Scientist: The target is a bacterial DUF1858 domain-containing protein: MKITKDMVVEDVLSKYPETLDVFAKQGHCFGLLANPVARKSLAKLVTVETACKLHFIDLEKLLRELNEAVGKK

The starting antibody Fv, numbered sequentially along each chain, is: VH: QVQLVQSGAEVKKPGASVKVSCKASGYTFTDYWINWVRQAPRQGLEWMGMISPNDGETRYAQKFKDRVTMTRDTSTSTVYMELSSLRSEDTAVYYCARLVSWFEDDPGRSYWGQGTLVTVSS VL: DIVMTQTPLSLSVTPGQPASISCRSSESLVGEDGISLLYWYLHKPGQPPQLLIYLASFRASGVPDRFSGSGSGTDFTLKISRVEAEDVGVYYCMQLLQGPLTFGGGTKVEIK

All structures and binding effects here are computed predictions, not laboratory measurements.

How does heavy F103→Y/D105→E look for binding?

Colleague: Unremarkable, with predicted binding about unchanged, so the starting design remains the template. In CDR-H3, heavy F103 lies against the target's C29, F30, L33, A43 and H55. Tyrosine keeps only C29 and H55, but its backbone hydrogen-bonds to target K40, which heavy E105 also reaches. Heavy W33 loses target H28. The gains may offset the losses.

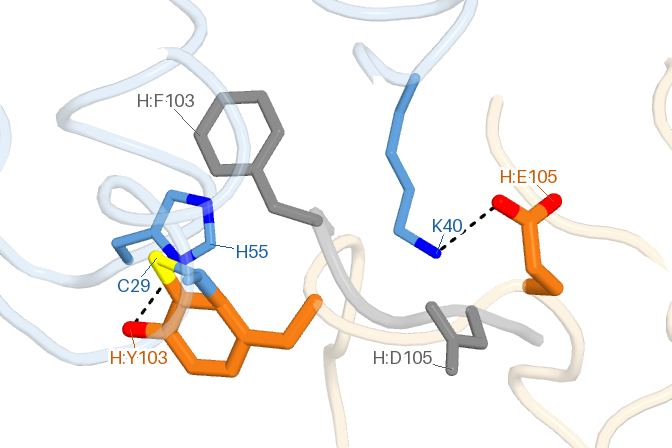
Heavy F103→Y/D105→E near target C29, K40 and H55, with the old binder laid onto the new pose, old side chains gray, new ones orange and target residues blue. These views use one predicted model apiece and draw its polar contacts as dashes; the text follows the consensus of the predictions, so the two can differ.

Scientist: Does heavy F103→A/D105→P make a better or a worse binder?

Colleague: A worse one, by prediction. Alanine removes the ring from a largely hydrophobic patch, and proline constrains the loop. The variant cannot be placed reliably, and this round doesn't separate the changes.

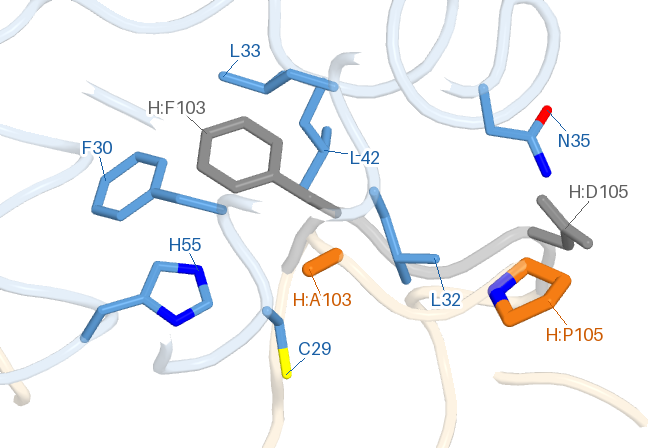
Heavy F103→A/D105→P near target C29, F30, L33 and H55.

Scientist: Is light D33→N an upgrade or a downgrade?

Colleague: A large predicted downgrade. In CDR-L1, light D33 hydrogen-bonds to the target's T47 backbone and the T47 and T50 side chains. Asparagine is similar in size but neutral, with a donor replacing an acceptor oxygen. No dependable structure emerges, though I infer that this site prefers a carboxylate.

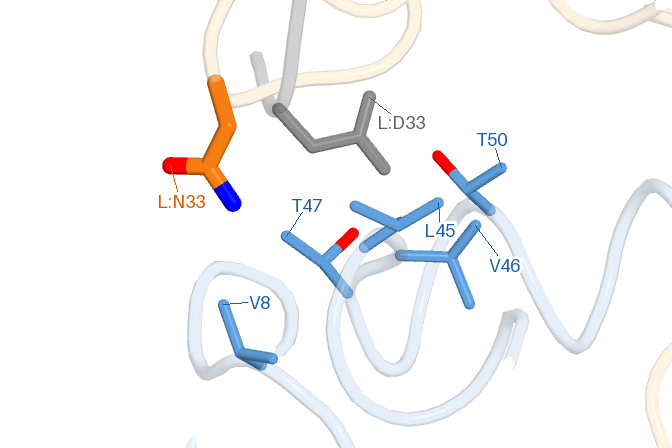
Light D33→N near target V46, T47 and T50.

Scientist: How does heavy E104→W with light I35→Y look?

Colleague: Poor; modelled binding deteriorates. Heavy E104 rests on target L32, while light I35 grazes target L45, V46 and T50. Larger rings might crowd either spot, but the variant's placement is too uncertain to tell.

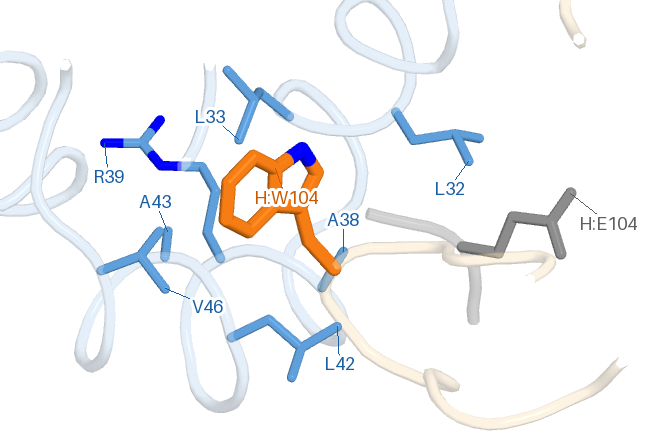
Heavy E104→W, laid onto the earlier design's pose, near target L32, L33 and L42.

Scientist: Does heavy S52→N with light G99→T make a better or a worse binder?

Colleague: A better one in the predictions, and it becomes the template. In CDR-L3, light T99 meets target F56, where glycine had no steady contact. Heavy position 52, in CDR-H2, loses a faint touch on target H28, as heavy W33 also leaves that residue. The added packing may explain the gain, but neither change is tested alone.

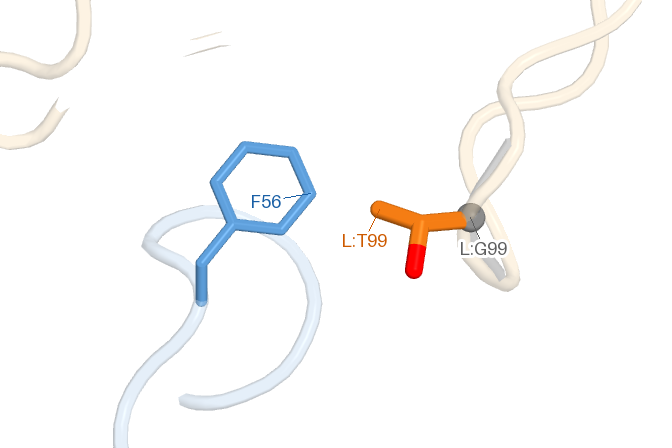
Light G99→T beside target F56.

Scientist: Is heavy F103→A alone an upgrade or a downgrade?

Colleague: Neither; a predicted sideways move, so phenylalanine stays. Its ring contacts target C29, F30, L32, L33 and H55, whereas alanine merely brushes L32 and L42. Hydrogen bonds disappear elsewhere too, so the contacts don't explain this tolerance.

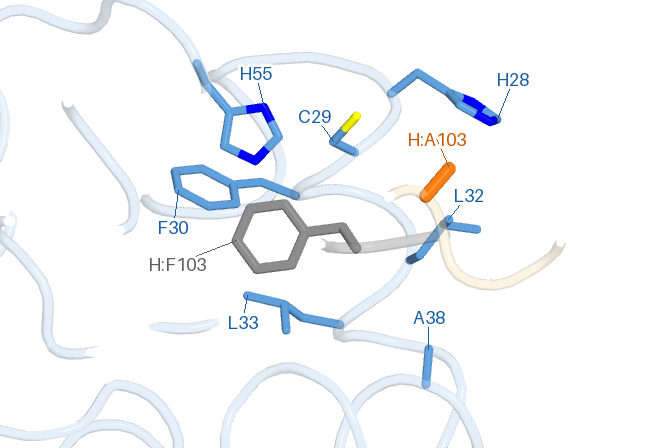
Heavy F103→A near target C29, F30, L32 and H55.

Scientist: How does heavy D105→P with light Y39→N look?

Colleague: Promising: computed binding improves, making this the template. Heavy position 105 trades a hydrogen bond to target N35 for packing against V37, and light position 39 gives up a marginal contact with target L54. Heavy W102 gains a hydrogen bond to the target's L54 backbone, while heavy F103 leaves target L32 and reaches V46 and A51. Proline may settle the loop favorably here, though the light change could also contribute.

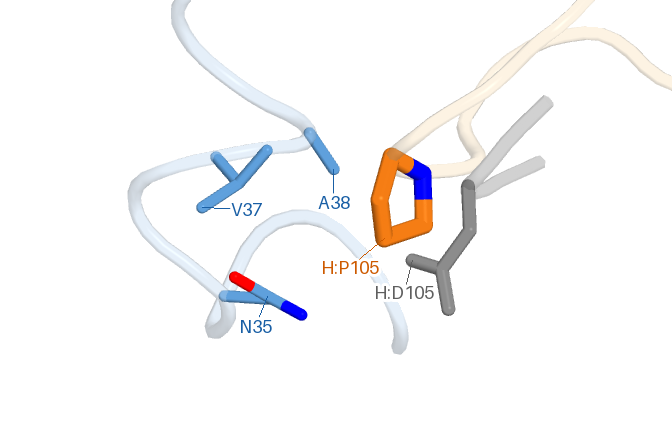
Heavy D105→P near target N35, V37 and A38.

Scientist: Does heavy W33→N/P105→W give a better or a worse binder?

Colleague: A far worse one, as modelled. In CDR-H1, heavy W33 lies against target H28 and F56 and hydrogen-bonds to the H55 backbone; asparagine hardly reaches them. Heavy W105 spreads over target L32, V37 and A38, but neighboring loop contacts shift. Losing either the CDR-H1 ring or the proline could be responsible.

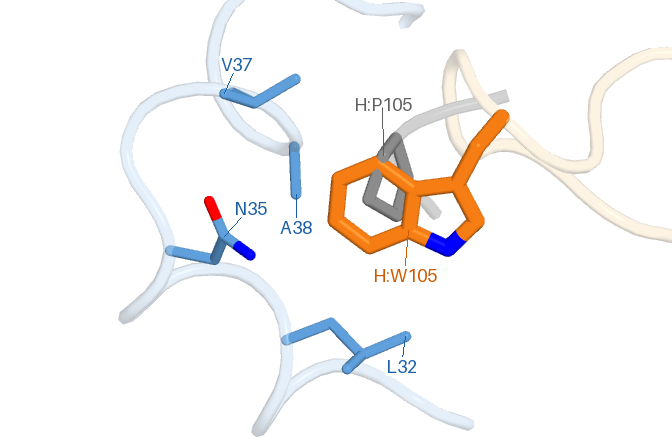
Heavy P105→W near target L32, V37 and A38.

Scientist: Is light F58→Y an upgrade or a downgrade?

Colleague: A predicted downgrade. Either ring at this CDR-L2 position sits against target L45, so the contacts offer no clear reason. The added hydroxyl may be awkward beside a nonpolar surface.

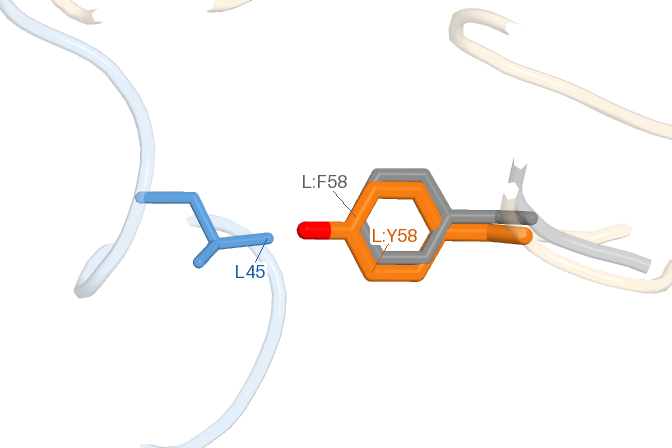
Light F58→Y beside target L45.

Scientist: How does heavy R59→I with light D33→Q look?

Colleague: Very poor; expected binding deteriorates sharply, with no trustworthy placement. In CDR-H2, heavy R59 hydrogen-bonds to the target's F56 backbone, which isoleucine's side chain cannot do. Glutamine is neutral and longer than aspartate, probably a poor match for target T47 and T50.

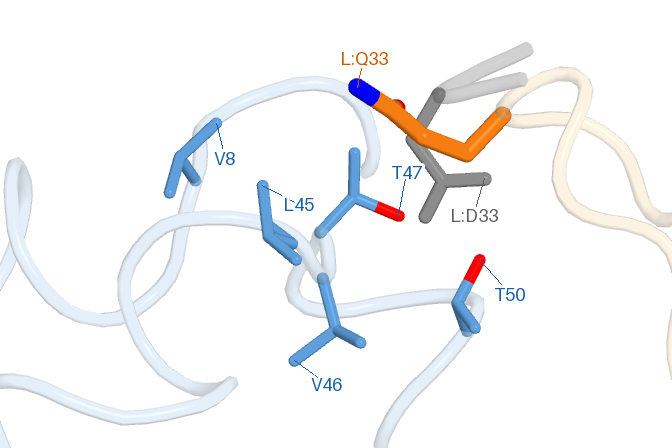
Light D33→Q near target V46, T47 and T50.

Scientist: Does heavy R59→M with light D33→L make a better or a worse binder?

Colleague: A far worse predicted binder, again without a reliable structure. Leucine resembles aspartate in shape, but its side chain cannot hydrogen-bond to the target's threonines. Methionine also lacks arginine's donors, so both changes may cost something.

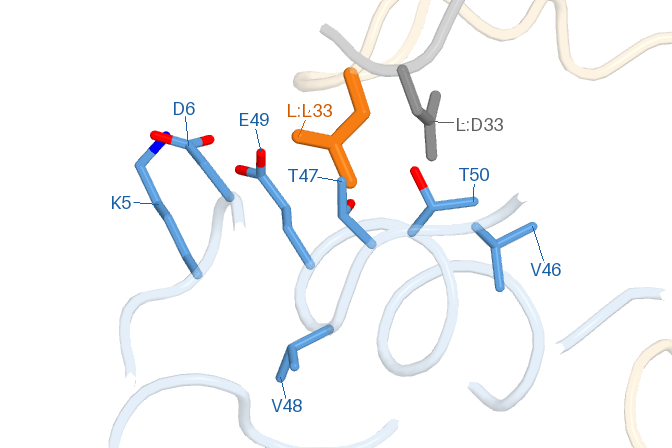
Light D33→L, laid onto the earlier design's pose, near target D6, T47 and T50.

Scientist: Is heavy R59→L with light L97→Y an upgrade or a downgrade?

Colleague: A downgrade in the predictions. Light Y97, in CDR-L3, keeps leucine's contact with target K53 and adds a hydrogen bond through its own backbone. Heavy L59 has no steady contact, so losing arginine's bond may outweigh that gain.

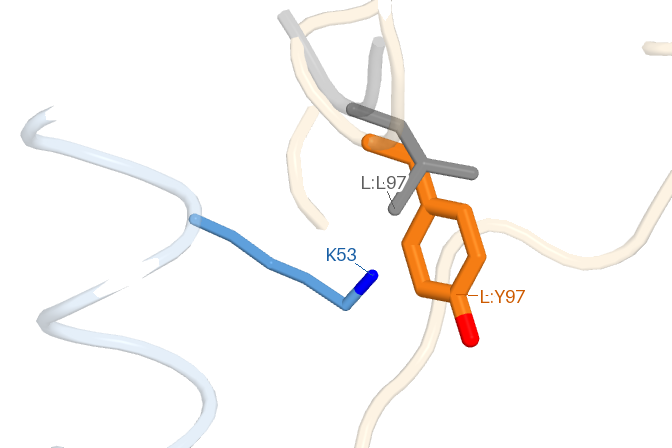
Light L97→Y beside target K53.

Scientist: How does heavy F103→A look on the current template?

Colleague: Poor; predicted binding deteriorates. Heavy F103 now nestles among target F30, L33, L42, A43, V46, A51 and H55, while alanine reaches only C29. Heavy E104, P105 and P107 lose contacts too. Since alanine is tolerated on the previous template, the ring's value seems to depend on how the loop sits.

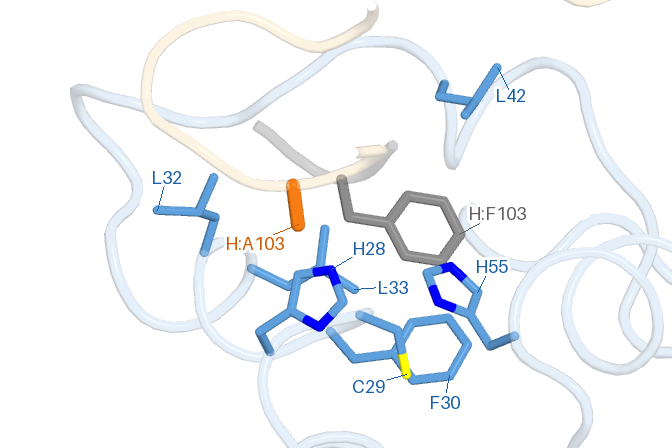
Heavy F103→A near target C29, F30, L33 and L42.

Scientist: Does heavy W33→H with light D33→Q give a better or a worse binder?

Colleague: A far worse one, by computation, and its position on the target is uncertain. Histidine offers target H28 and F56 less surface than tryptophan. Still, every variant lacking light D33 fares this badly, so histidine's share is unknown.

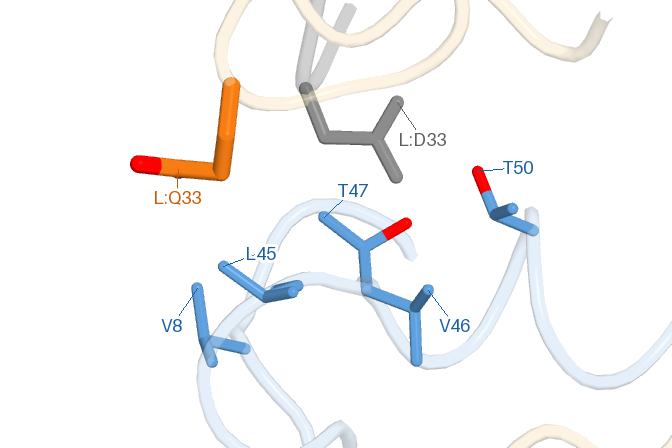
Light D33→Q near target L45, T47 and T50.

Scientist: Is heavy W102→L an upgrade or a downgrade?

Colleague: A predicted upgrade, and the new template. At this CDR-H3 position, leucine keeps tryptophan's contacts with target L42, L54 and H55 and adds V46 and A51. The hydrogen bond to the target's L54 backbone gives way to one between leucine's backbone and H55. Heavy F103 also shifts, gaining target V9 but leaving L42 and H55. A compact, branched side chain seems to fit this hydrophobic hollow better.

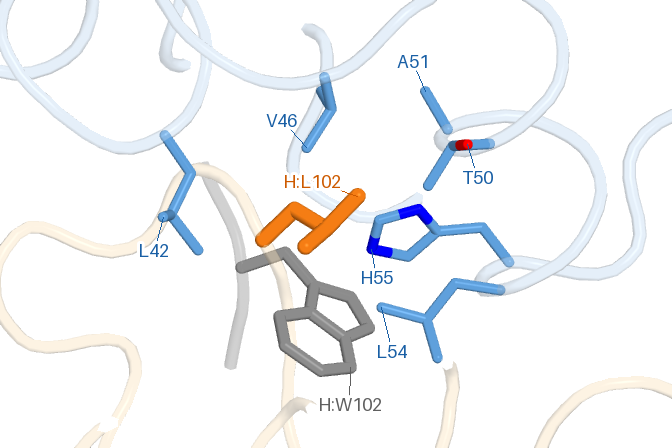
Heavy W102→L among target L42, V46, A51, L54 and H55.

Scientist: How does heavy L102→N look?

Colleague: Poor; modelled binding weakens. Asparagine touches and hydrogen-bonds to target H55 but loses L42, V46, A51 and L54. Its size is close to leucine's, which suggests that nonpolar character matters here.

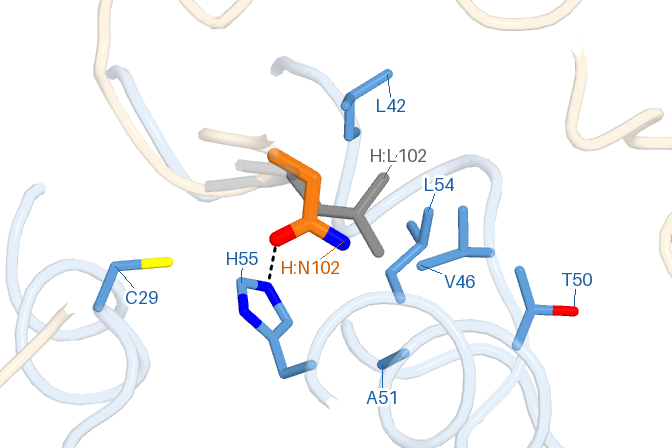
Heavy L102→N among target L42, V46, L54 and H55.

Scientist: Does light L96→I make a better or a worse binder?

Colleague: Neither; predicted binding stays comparable, and the template keeps leucine. Both isomers at this CDR-L3 position rest against target L54, which apparently accepts either branching.

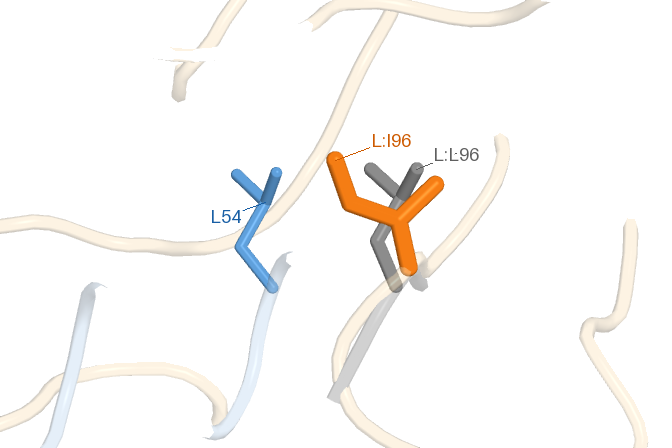
Light L96→I beside target L54.

Scientist: Which design ranks highest overall?

Colleague: The one carrying heavy S52→N/W102→L/D105→P and light Y39→N/G99→T. It is predicted to bind far better than the start, with moderate confidence in its interface: VH: QVQLVQSGAEVKKPGASVKVSCKASGYTFTDYWINWVRQAPRQGLEWMGMINPNDGETRYAQKFKDRVTMTRDTSTSTVYMELSSLRSEDTAVYYCARLVSLFEPDPGRSYWGQGTLVTVSS VL: DIVMTQTPLSLSVTPGQPASISCRSSESLVGEDGISLLNWYLHKPGQPPQLLIYLASFRASGVPDRFSGSGSGTDFTLKISRVEAEDVGVYYCMQLLQTPLTFGGGTKVEIK

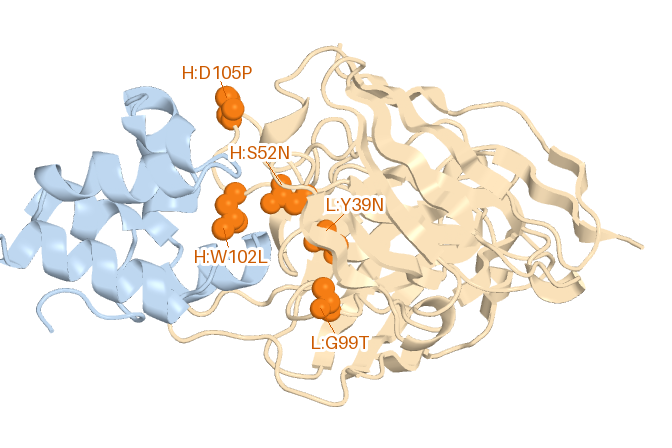
The whole final complex, with the target pale blue, the binder pale orange and side chains that differ from the start as orange spheres.

Scientist: What does this target want from a binder?

Colleague: The predictions favor a polar anchor beside hydrophobic packing. The anchor is aspartate at light 33, bonded to target T47 and T50. For packing, they favor leucine at heavy 102, against target L42, V46, A51 and L54, and phenylalanine at heavy 103, against target F30, L33 and A43.

Around these, heavy W33, M50 and R59 and light T99 and L101 surround target F56. Light F58 covers target L45, and leucine or isoleucine at light 96 meets target L54. Heavy N52 and P105 and light N39 and T99 are supported only as parts of paired changes.

The predictions argue against neutral replacements for light D33, asparagine at heavy 102, tyrosine at light 58 and, in the final loop setting, alanine at heavy 103. Replacing heavy W33 or R59, or adding bulky rings at heavy 104 and light 35, also looks risky, though those changes are never tested alone.